Target, a BLUF domain-containing protein from Mesorhizobium: MPLRIVYVSTLEQHVTEAELAALVDKAAAFNTSHGITGILAVEDRRVCQILEGPDATVDALFASIKRDDRHAGIVELVRHGIDATTFDDWGMVRRGMLDIVVAAYAA

Starting design, a minibinder of 86 residues: MKNEELRKKLKKVLFKIKERGFSDVDIKFDLIVIFGRLMNVLNTDHSEEEKKEILDAAEDELEKLMKKYNVEELKELKEILKEIRN

Computed backbone of the complex, before any changes:
């Protein structure tokens, strides 16, 4: 059964746009090869990420994310099993954070 | 049934916050965190001690915002928080 995790955090001030782009490229490659889909929404330095995929894989990825020192203040908003994933791929978007959070809580 | 009604109230407040269209990302983020803590209490089993800790943190964060902002949505969140403690 796939797992969905949604969290928010804040990028550290030293993280540049170039570093963020590199992080996104690496994350996209990793997520694609491991069956992880979702969205990384970035607004200013605030992050909201939706991760969906195989239970153990998503859980392990989130544990690695929590150890990452390029952001802080992680708050888990959602964790539950889902019947089917809702995204075709994984990617970054520059969208209003409230739009993403509202969508994440939609029934 | 009580939790389902409270989740619906929270979602309505989140929608009102979205429609208000705050330009400041920091207040939006702080509201999302508070909302997430309240939804977590409603969606996940917690010991009474854990529930109290989560609600106390949310209330502290909400009160800080209420000192800076006089908006109806914050008052609505505080009322819902009181109902969750009940």
């Amino acid at each position: 059964m796939p797992l969905r995790i949604v969290y928010v955090s804040t990028l550290e001030q030293h993280v540049t746009e170039a570093e963020l782009a590199a992080l996104v490229d690496k994350a996209a490659a990793f997520n694609t090869s491991h069956g992880i889909t979702g969205i990384l929404a970035v607004e200013d330095r605030r992050v909201c990420q939706i991760l969906e995929g195989p239970d153990a894989t998503v859980d392990a990825l989130f544990a690695s994310i929590k150890r990452d020192d390029r952001h802080a203040g992680i708050v888990e908003l959602v964790r539950h099993g889902i019947d089917a994933t809702t995204f075709d791929d994984w990617g970054m978007v520059r969208r209003g954070m409230l739009d993403i959070v509202v969508a994440a809580y939609a029934a | 049934m009580k939790n389902e009604e409270l989740r619906k109230k929270l979602k309505k407040v989140l929608f009102k916050i979205k429609e208000r269209g705050f330009s400041d990302v920091d207040i939006k983020f702080d509201l999302i965190v508070i909302f997430g803590r309240l939804m977590n209490v409603l969606n996940t089993d917690h010991s009474e001690e854990e529930k109290k800790e989560i609600l106390d943190a949310a209330e502290d964060e909400l009160e800080k915002l209420m000192k800076k902002y006089n908006v109806e949505e914050l008052k609505e969140l505080k009322e819902i928080l009181k109902e969750i403690r009940n």

The site spans a helical stretch of the target, including M97, L98, D99, V101, V102 and Y105, and neighboring strands carrying V8, V75 and L77, with charged E43, D44 and R46 alongside. The binder's first helix lies against the helical stretch, while its second touches both this stretch and the strands.

Nothing here was measured: all structures and effects on binding are computed. Each variant is compared with the parent, the best design so far.

## Variant 1: positions 25 and 35

The V25→I/F35→L variant is predicted to bind more strongly than the starting design. On the second helix, I25 keeps valine's contacts with target E43, D44 and R46, and L35 replaces phenylalanine against target Y105. Binder K11 gains packing against Y105 and a hydrogen bond to its backbone, while K18 and I32 lose some packing. The smaller leucine may let Y105 settle more comfortably, though neither change is tested alone. Both are carried forward.

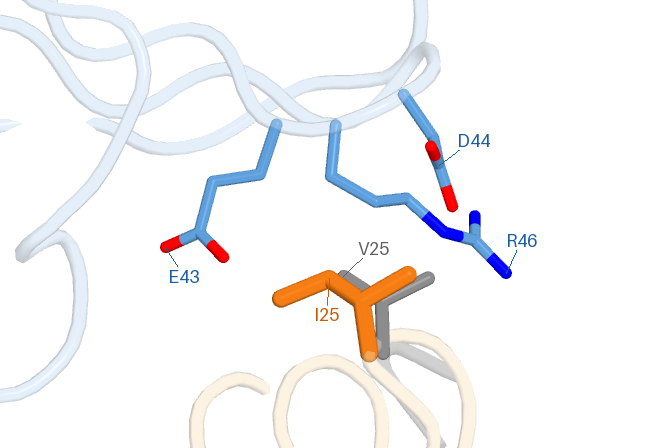
V25→I beside target E43, D44 and R46, with the old side chain gray, the new one orange and target residues blue. Throughout, dashed lines are the polar contacts of just the one model drawn; the description keeps to bonds found in a majority of the models.

## Variant 2: positions 18 and 28

K18→M/K28→V is classed by prediction as affinity-reducing. Both new side chains still touch target L98, but neutral methionine cannot keep the first helix's salt bridge to target D99, and binder K11 stops packing against Y105. The missing charge pair is a plausible cause, and the parent stays.

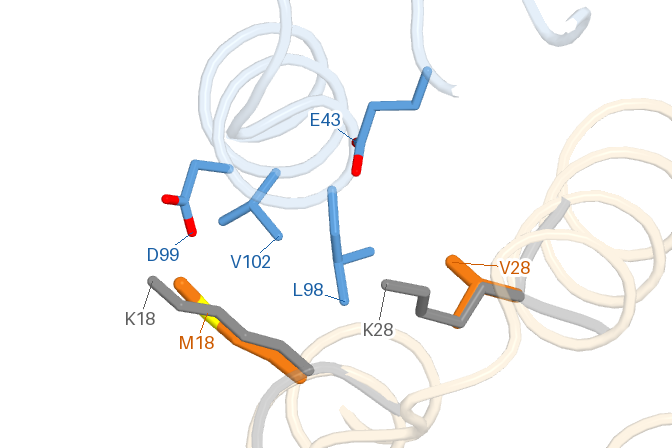
K18→M/K28→V near target E43, L98, D99 and V102.

## Variant 3: positions 14 and 29

The modeled complex suggests that L14→I/F29→L greatly loosens binding, and the variant has no reliable placement. In the parent, L14 fits against target V101, V102 and Y105, while F29 covers V8, S9 and R46. Both replacements remain hydrophobic, so shape probably matters: isoleucine branches closer to the backbone, and leucine lacks the ring's broad face.

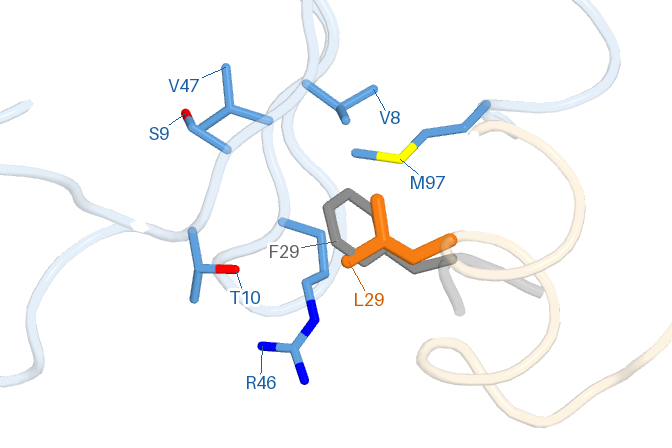
F29→L among target V8, S9, T10, R46, V47 and M97.

## Variant 4: positions 18 and 40

The binder is altered by K18→L/N40→R. Its predicted grip is much looser, and its position becomes uncertain. Leucine gives up the charge that paired with target D99, while a long arginine replaces an asparagine that only grazed target E76. Either could contribute, though K18 had more contact to lose.

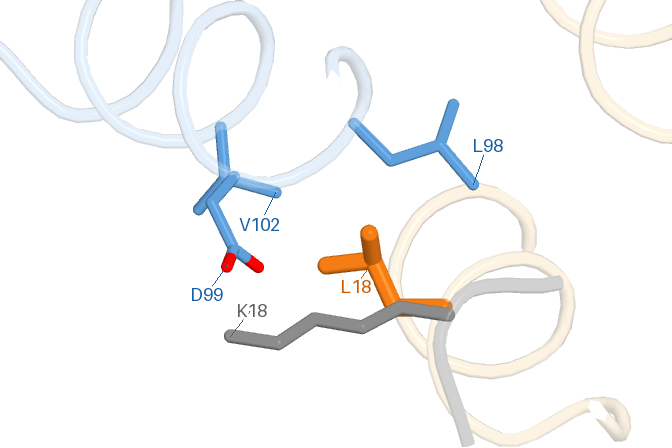
K18→L beside target L98, D99 and V102.

## Variant 5: positions 11 and 26

With K11→E/D26→P, the predicted interaction suffers badly. E11 only brushes target Y105, without lysine's hydrogen bond, and P26 loses aspartate's salt bridge to target R46. Neighboring binder I25 also loses its packing, perhaps because proline disturbs the second helix. New contacts from binder F29 to M97 and from N40 to the E76 backbone do not appear to compensate.

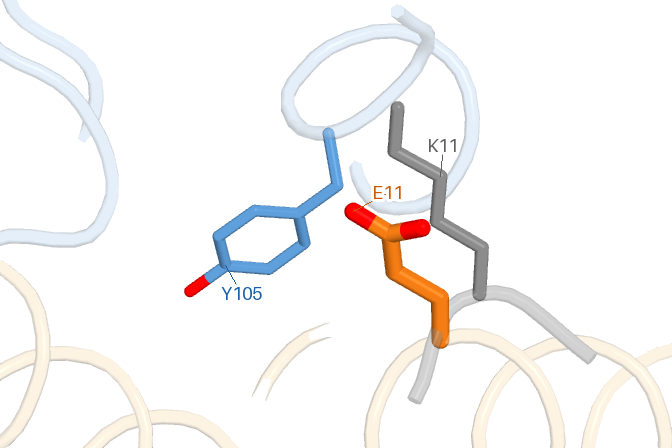
K11→E beside target Y105.

## Variant 6: positions 17 and 37

Consider I17→A/R37→K, which is expected to weaken binding sharply and yields no dependable arrangement of the complex. In the parent, I17 on the first helix rests on target L98, and R37 on the second rests on V75. Lysine preserves the charge, whereas alanine removes most of a hydrophobic side chain, making position 17 the likelier culprit.

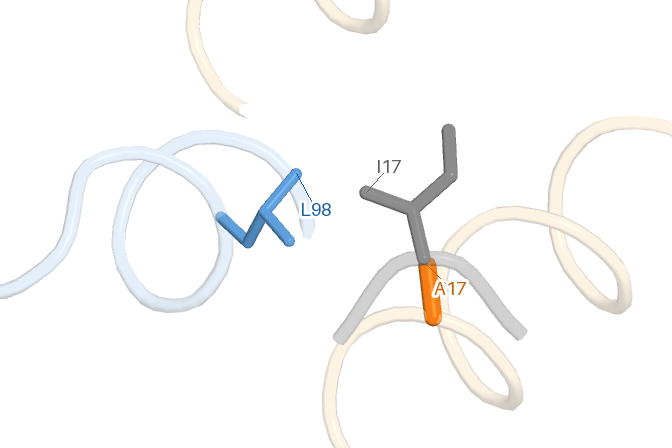
I17→A beside target L98.

## Variant 7: positions 11 and 14

The K11→S/L14→Y variant will presumably bind far more weakly, and it cannot be placed with confidence. Serine is probably too short to reach target Y105 as lysine does. Tyrosine brings a large ring and a hydroxyl to the spot where leucine meets V101, V102 and Y105, and may crowd it.

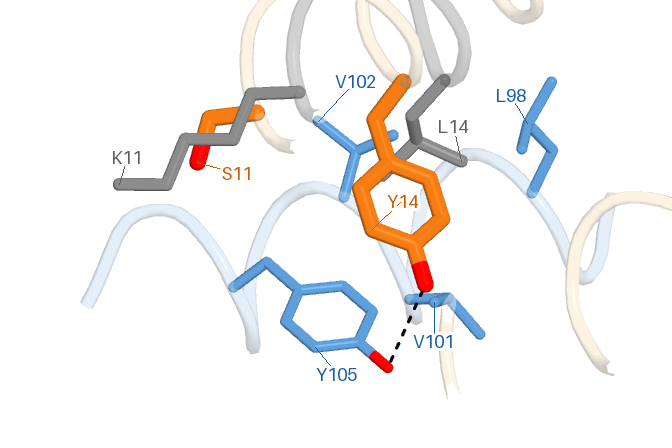
K11→S/L14→Y facing target L98, V101, V102 and Y105.

## Variant 8: positions 18 and 40

For K18→E/N40→Q, the predicted class is strongly affinity-reducing, with no clear binding position. Glutamate puts a negative charge where lysine paired with target D99, probably turning attraction into repulsion. The glutamine near target E76 is a milder change, but its share is unknown.

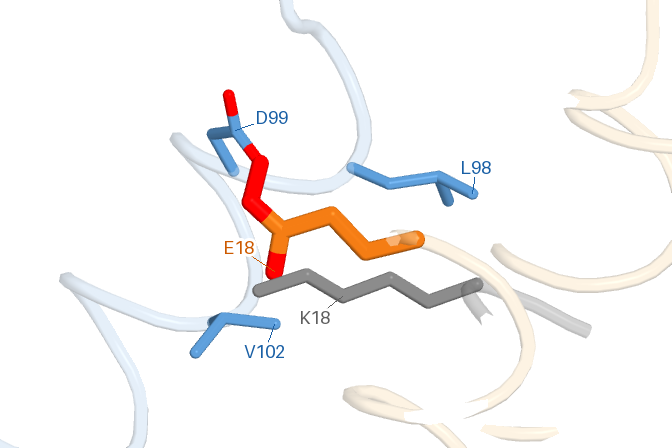
K18→E beside target L98, D99 and V102.

## Variant 9: positions 17 and 18

Modeling suggests that I17→F/K18→R tightens binding. F17 maintains the contact with target L98 using a larger hydrophobic surface. R18 keeps both the L98 contact and the D99 salt bridge, and also reaches V102. Elsewhere, binder F15, F29 and I32 gain contacts with target A106, M97 and V8 respectively, while I25 loses D44. The pair seems to extend the packing without sacrificing charge, and this variant becomes the parent.

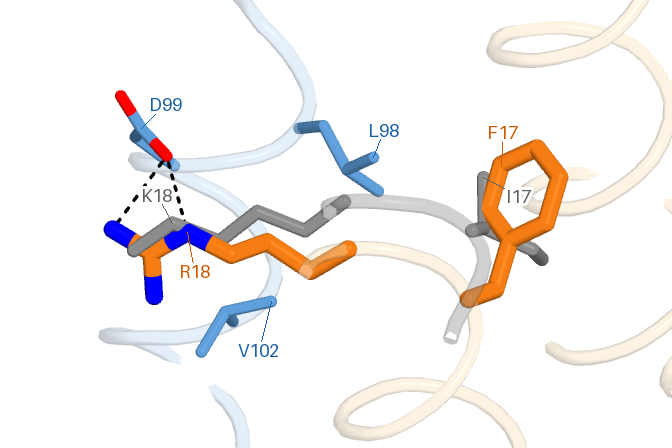
I17→F/K18→R against target L98, D99 and V102.

## Variant 10: positions 14 and 35

The changes are L14→Y/L35→I. The computed grip loosens greatly, leaving no trustworthy model of the complex. In the parent, the two leucines meet target Y105 from different helices, and L14 also touches V101 and V102. This second setback with Y14 fits a space suited to leucine, although isoleucine's different branching at 35 may also hurt.

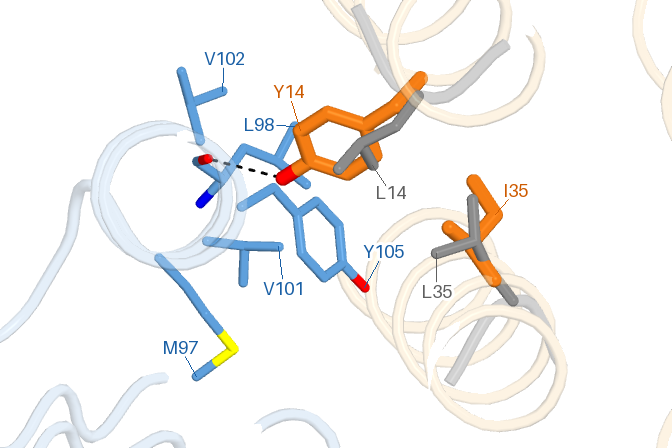
L14→Y/L35→I near target M97, L98, V101, V102 and Y105.

## Variant 11: positions 29 and 32

Under F29→G/I32→K, the modeled interaction suffers severely and its geometry is uncertain. In the parent, I32 bridges the target's strands and helical stretch through V8, L77, M97, L98 and V101, with F29 alongside. Glycine removes the ring and favors helices poorly, while lysine would put a charge among nonpolar groups, where it is costly to bury.

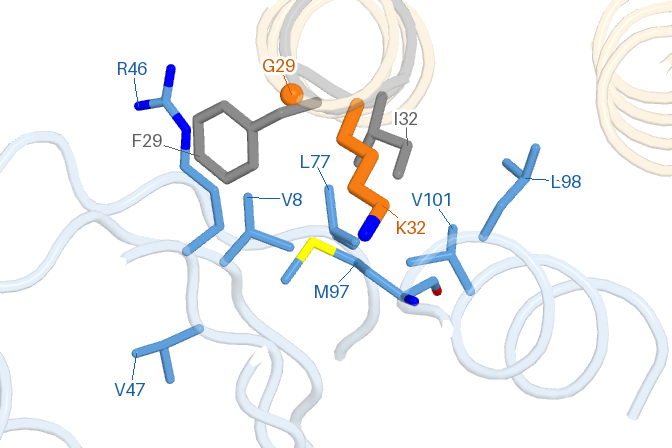
F29→G/I32→K laid onto the parent's pose, with target V8, R46, V47, L77, M97, L98 and V101.

## Variant 12: positions 15 and 46

Take F15→E/H46→Y, which is predicted to improve binding. E15 on the first helix still touches target V102 but loses phenylalanine's contact with A106. Binder position 46, in a loop, makes no lasting target contact as either residue. Binder N40 gains a hydrogen bond to the target's E76 backbone, but the changed residues' own contacts do not explain the gain. Both changes pass into the new parent.

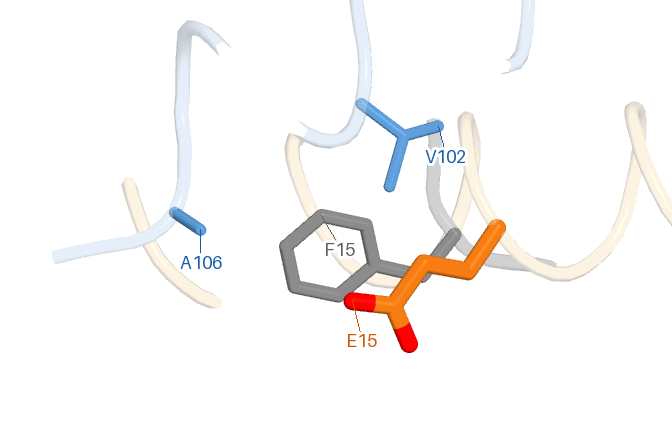
F15→E beside target V102 and A106.

## Variant 13: positions 32 and 35

The I32→V/L35→D variant is expected to show much weaker binding than the parent. Valine, one carbon smaller, keeps target L77, M97 and L98 but no longer reaches V8 or V101. Aspartate scarcely meets Y105, and binder L14 loses V102. Together, the shorter side chain and the new charge probably leave the hydrophobic center poorly filled.

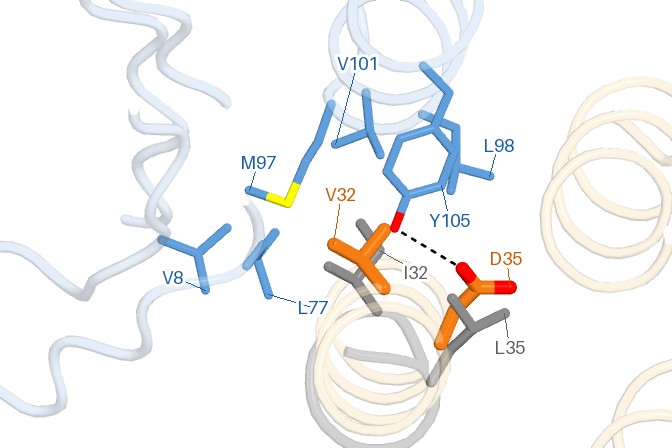
I32→V/L35→D facing target V8, L77, M97, L98, V101 and Y105.

## Variant 14: positions 18 and 29

R18→Y/F29→L falls in the strongly affinity-reducing class by prediction, with no settled pose. Tyrosine cannot reproduce arginine's salt bridge to target D99, and leucine offers less surface to V8, S9 and R46. Both positions have featured in earlier losses, so neither can be singled out.

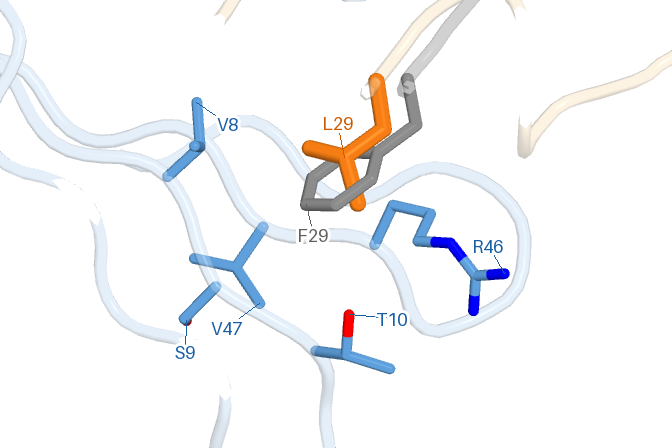
F29→L among target V8, S9, T10, R46 and V47.

## Variant 15: positions 28 and 32

The model indicates that K28→I/I32→H loosens binding greatly, and the binder's placement is unreliable. In the current parent, K28 both touches target L98 and pairs with E43, a salt bridge that isoleucine cannot make. Histidine's flat, polar ring is probably a poor match for the nonpolar pocket that I32 fills.

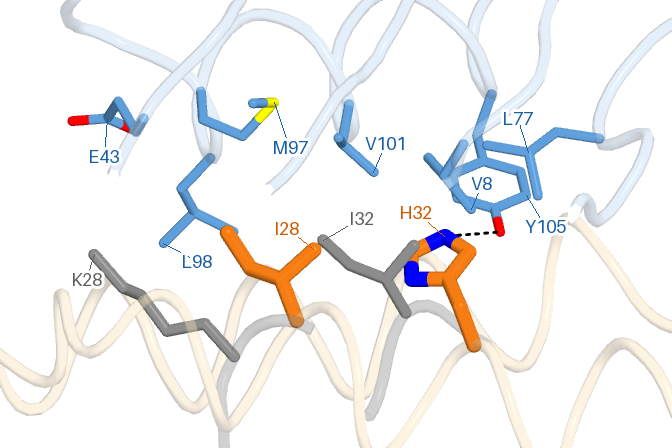
K28→I/I32→H near target V8, E43, L77, M97, L98, V101 and Y105.

## Variant 16: positions 23 and 39

The binder now receives S23→Q/M39→Y. Its modeled hold on the target is far looser. Loop position 23 only grazes target E43 before and after. Y39 touches target Y105 as methionine did, but binder K11 and L35 both lose their packing against that residue. A rigid ring in place of flexible methionine may disrupt this shared fit.

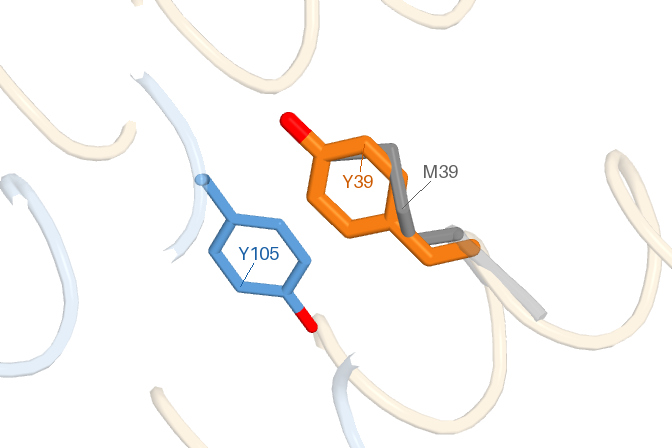
M39→Y beside target Y105.

## Variant 17: positions 18 and 25

With R18→Y/I25→F, the interaction is predicted to suffer heavily, and no convincing pose emerges. Tyrosine again removes the positive partner for target D99. Phenylalanine may be too bulky beside target E43, D44 and R46, where valine and isoleucine both fit, but the accompanying change leaves that uncertain.

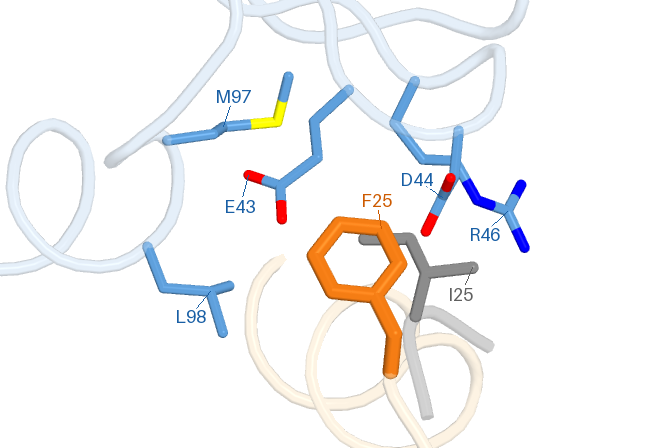
I25→F near target E43, D44, R46, M97 and L98.

## The final design

Variant 12 is the best overall, carrying F15→E/I17→F/K18→R/V25→I/F35→L/H46→Y. It is predicted to bind far better than the starting design, with a confidently modeled interface.

Final sequence: MKNEELRKKLKKVLEKFRERGFSDIDIKFDLIVILGRLMNVLNTDYSEEEKKEILDAAEDELEKLMKKYNVEELKELKEILKEIRN

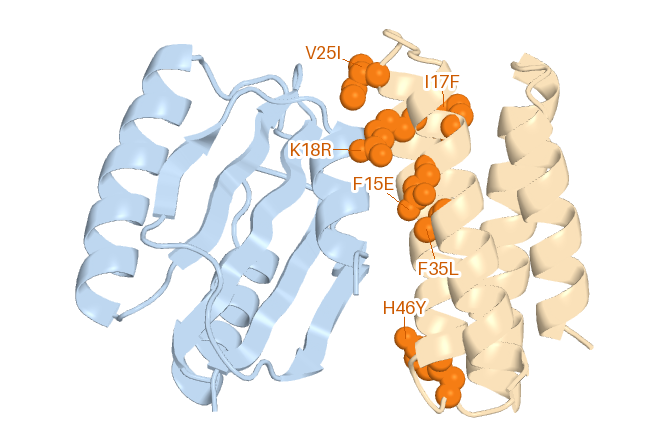
The whole final complex, with the target pale blue, the binder pale orange and side chains that differ from the start as orange spheres.

## What this target wants

The predictions favor a closely fitted hydrophobic center on the binder: isoleucine at 32 between the target's strands and helical stretch, phenylalanine at 29 over V8, leucine at 14 against V101 and V102, and a sizable nonpolar residue at 17 against L98. Target Y105 is best served by binder K11, L14, L35 and M39 together.

Around this center, they favor complementary charges: arginine or lysine at binder 18 for target D99, lysine at 28 for E43, and aspartate at 26 for R46. A compact branched side chain suits position 25.

Since changes always come in pairs, individual preferences remain inferences. The predictions argue against removing the positive charge at 18, shrinking 17, 29 or 32, putting polar groups at 32 or 35, introducing proline at 26, and placing aromatic rings at 14, 25 or 39.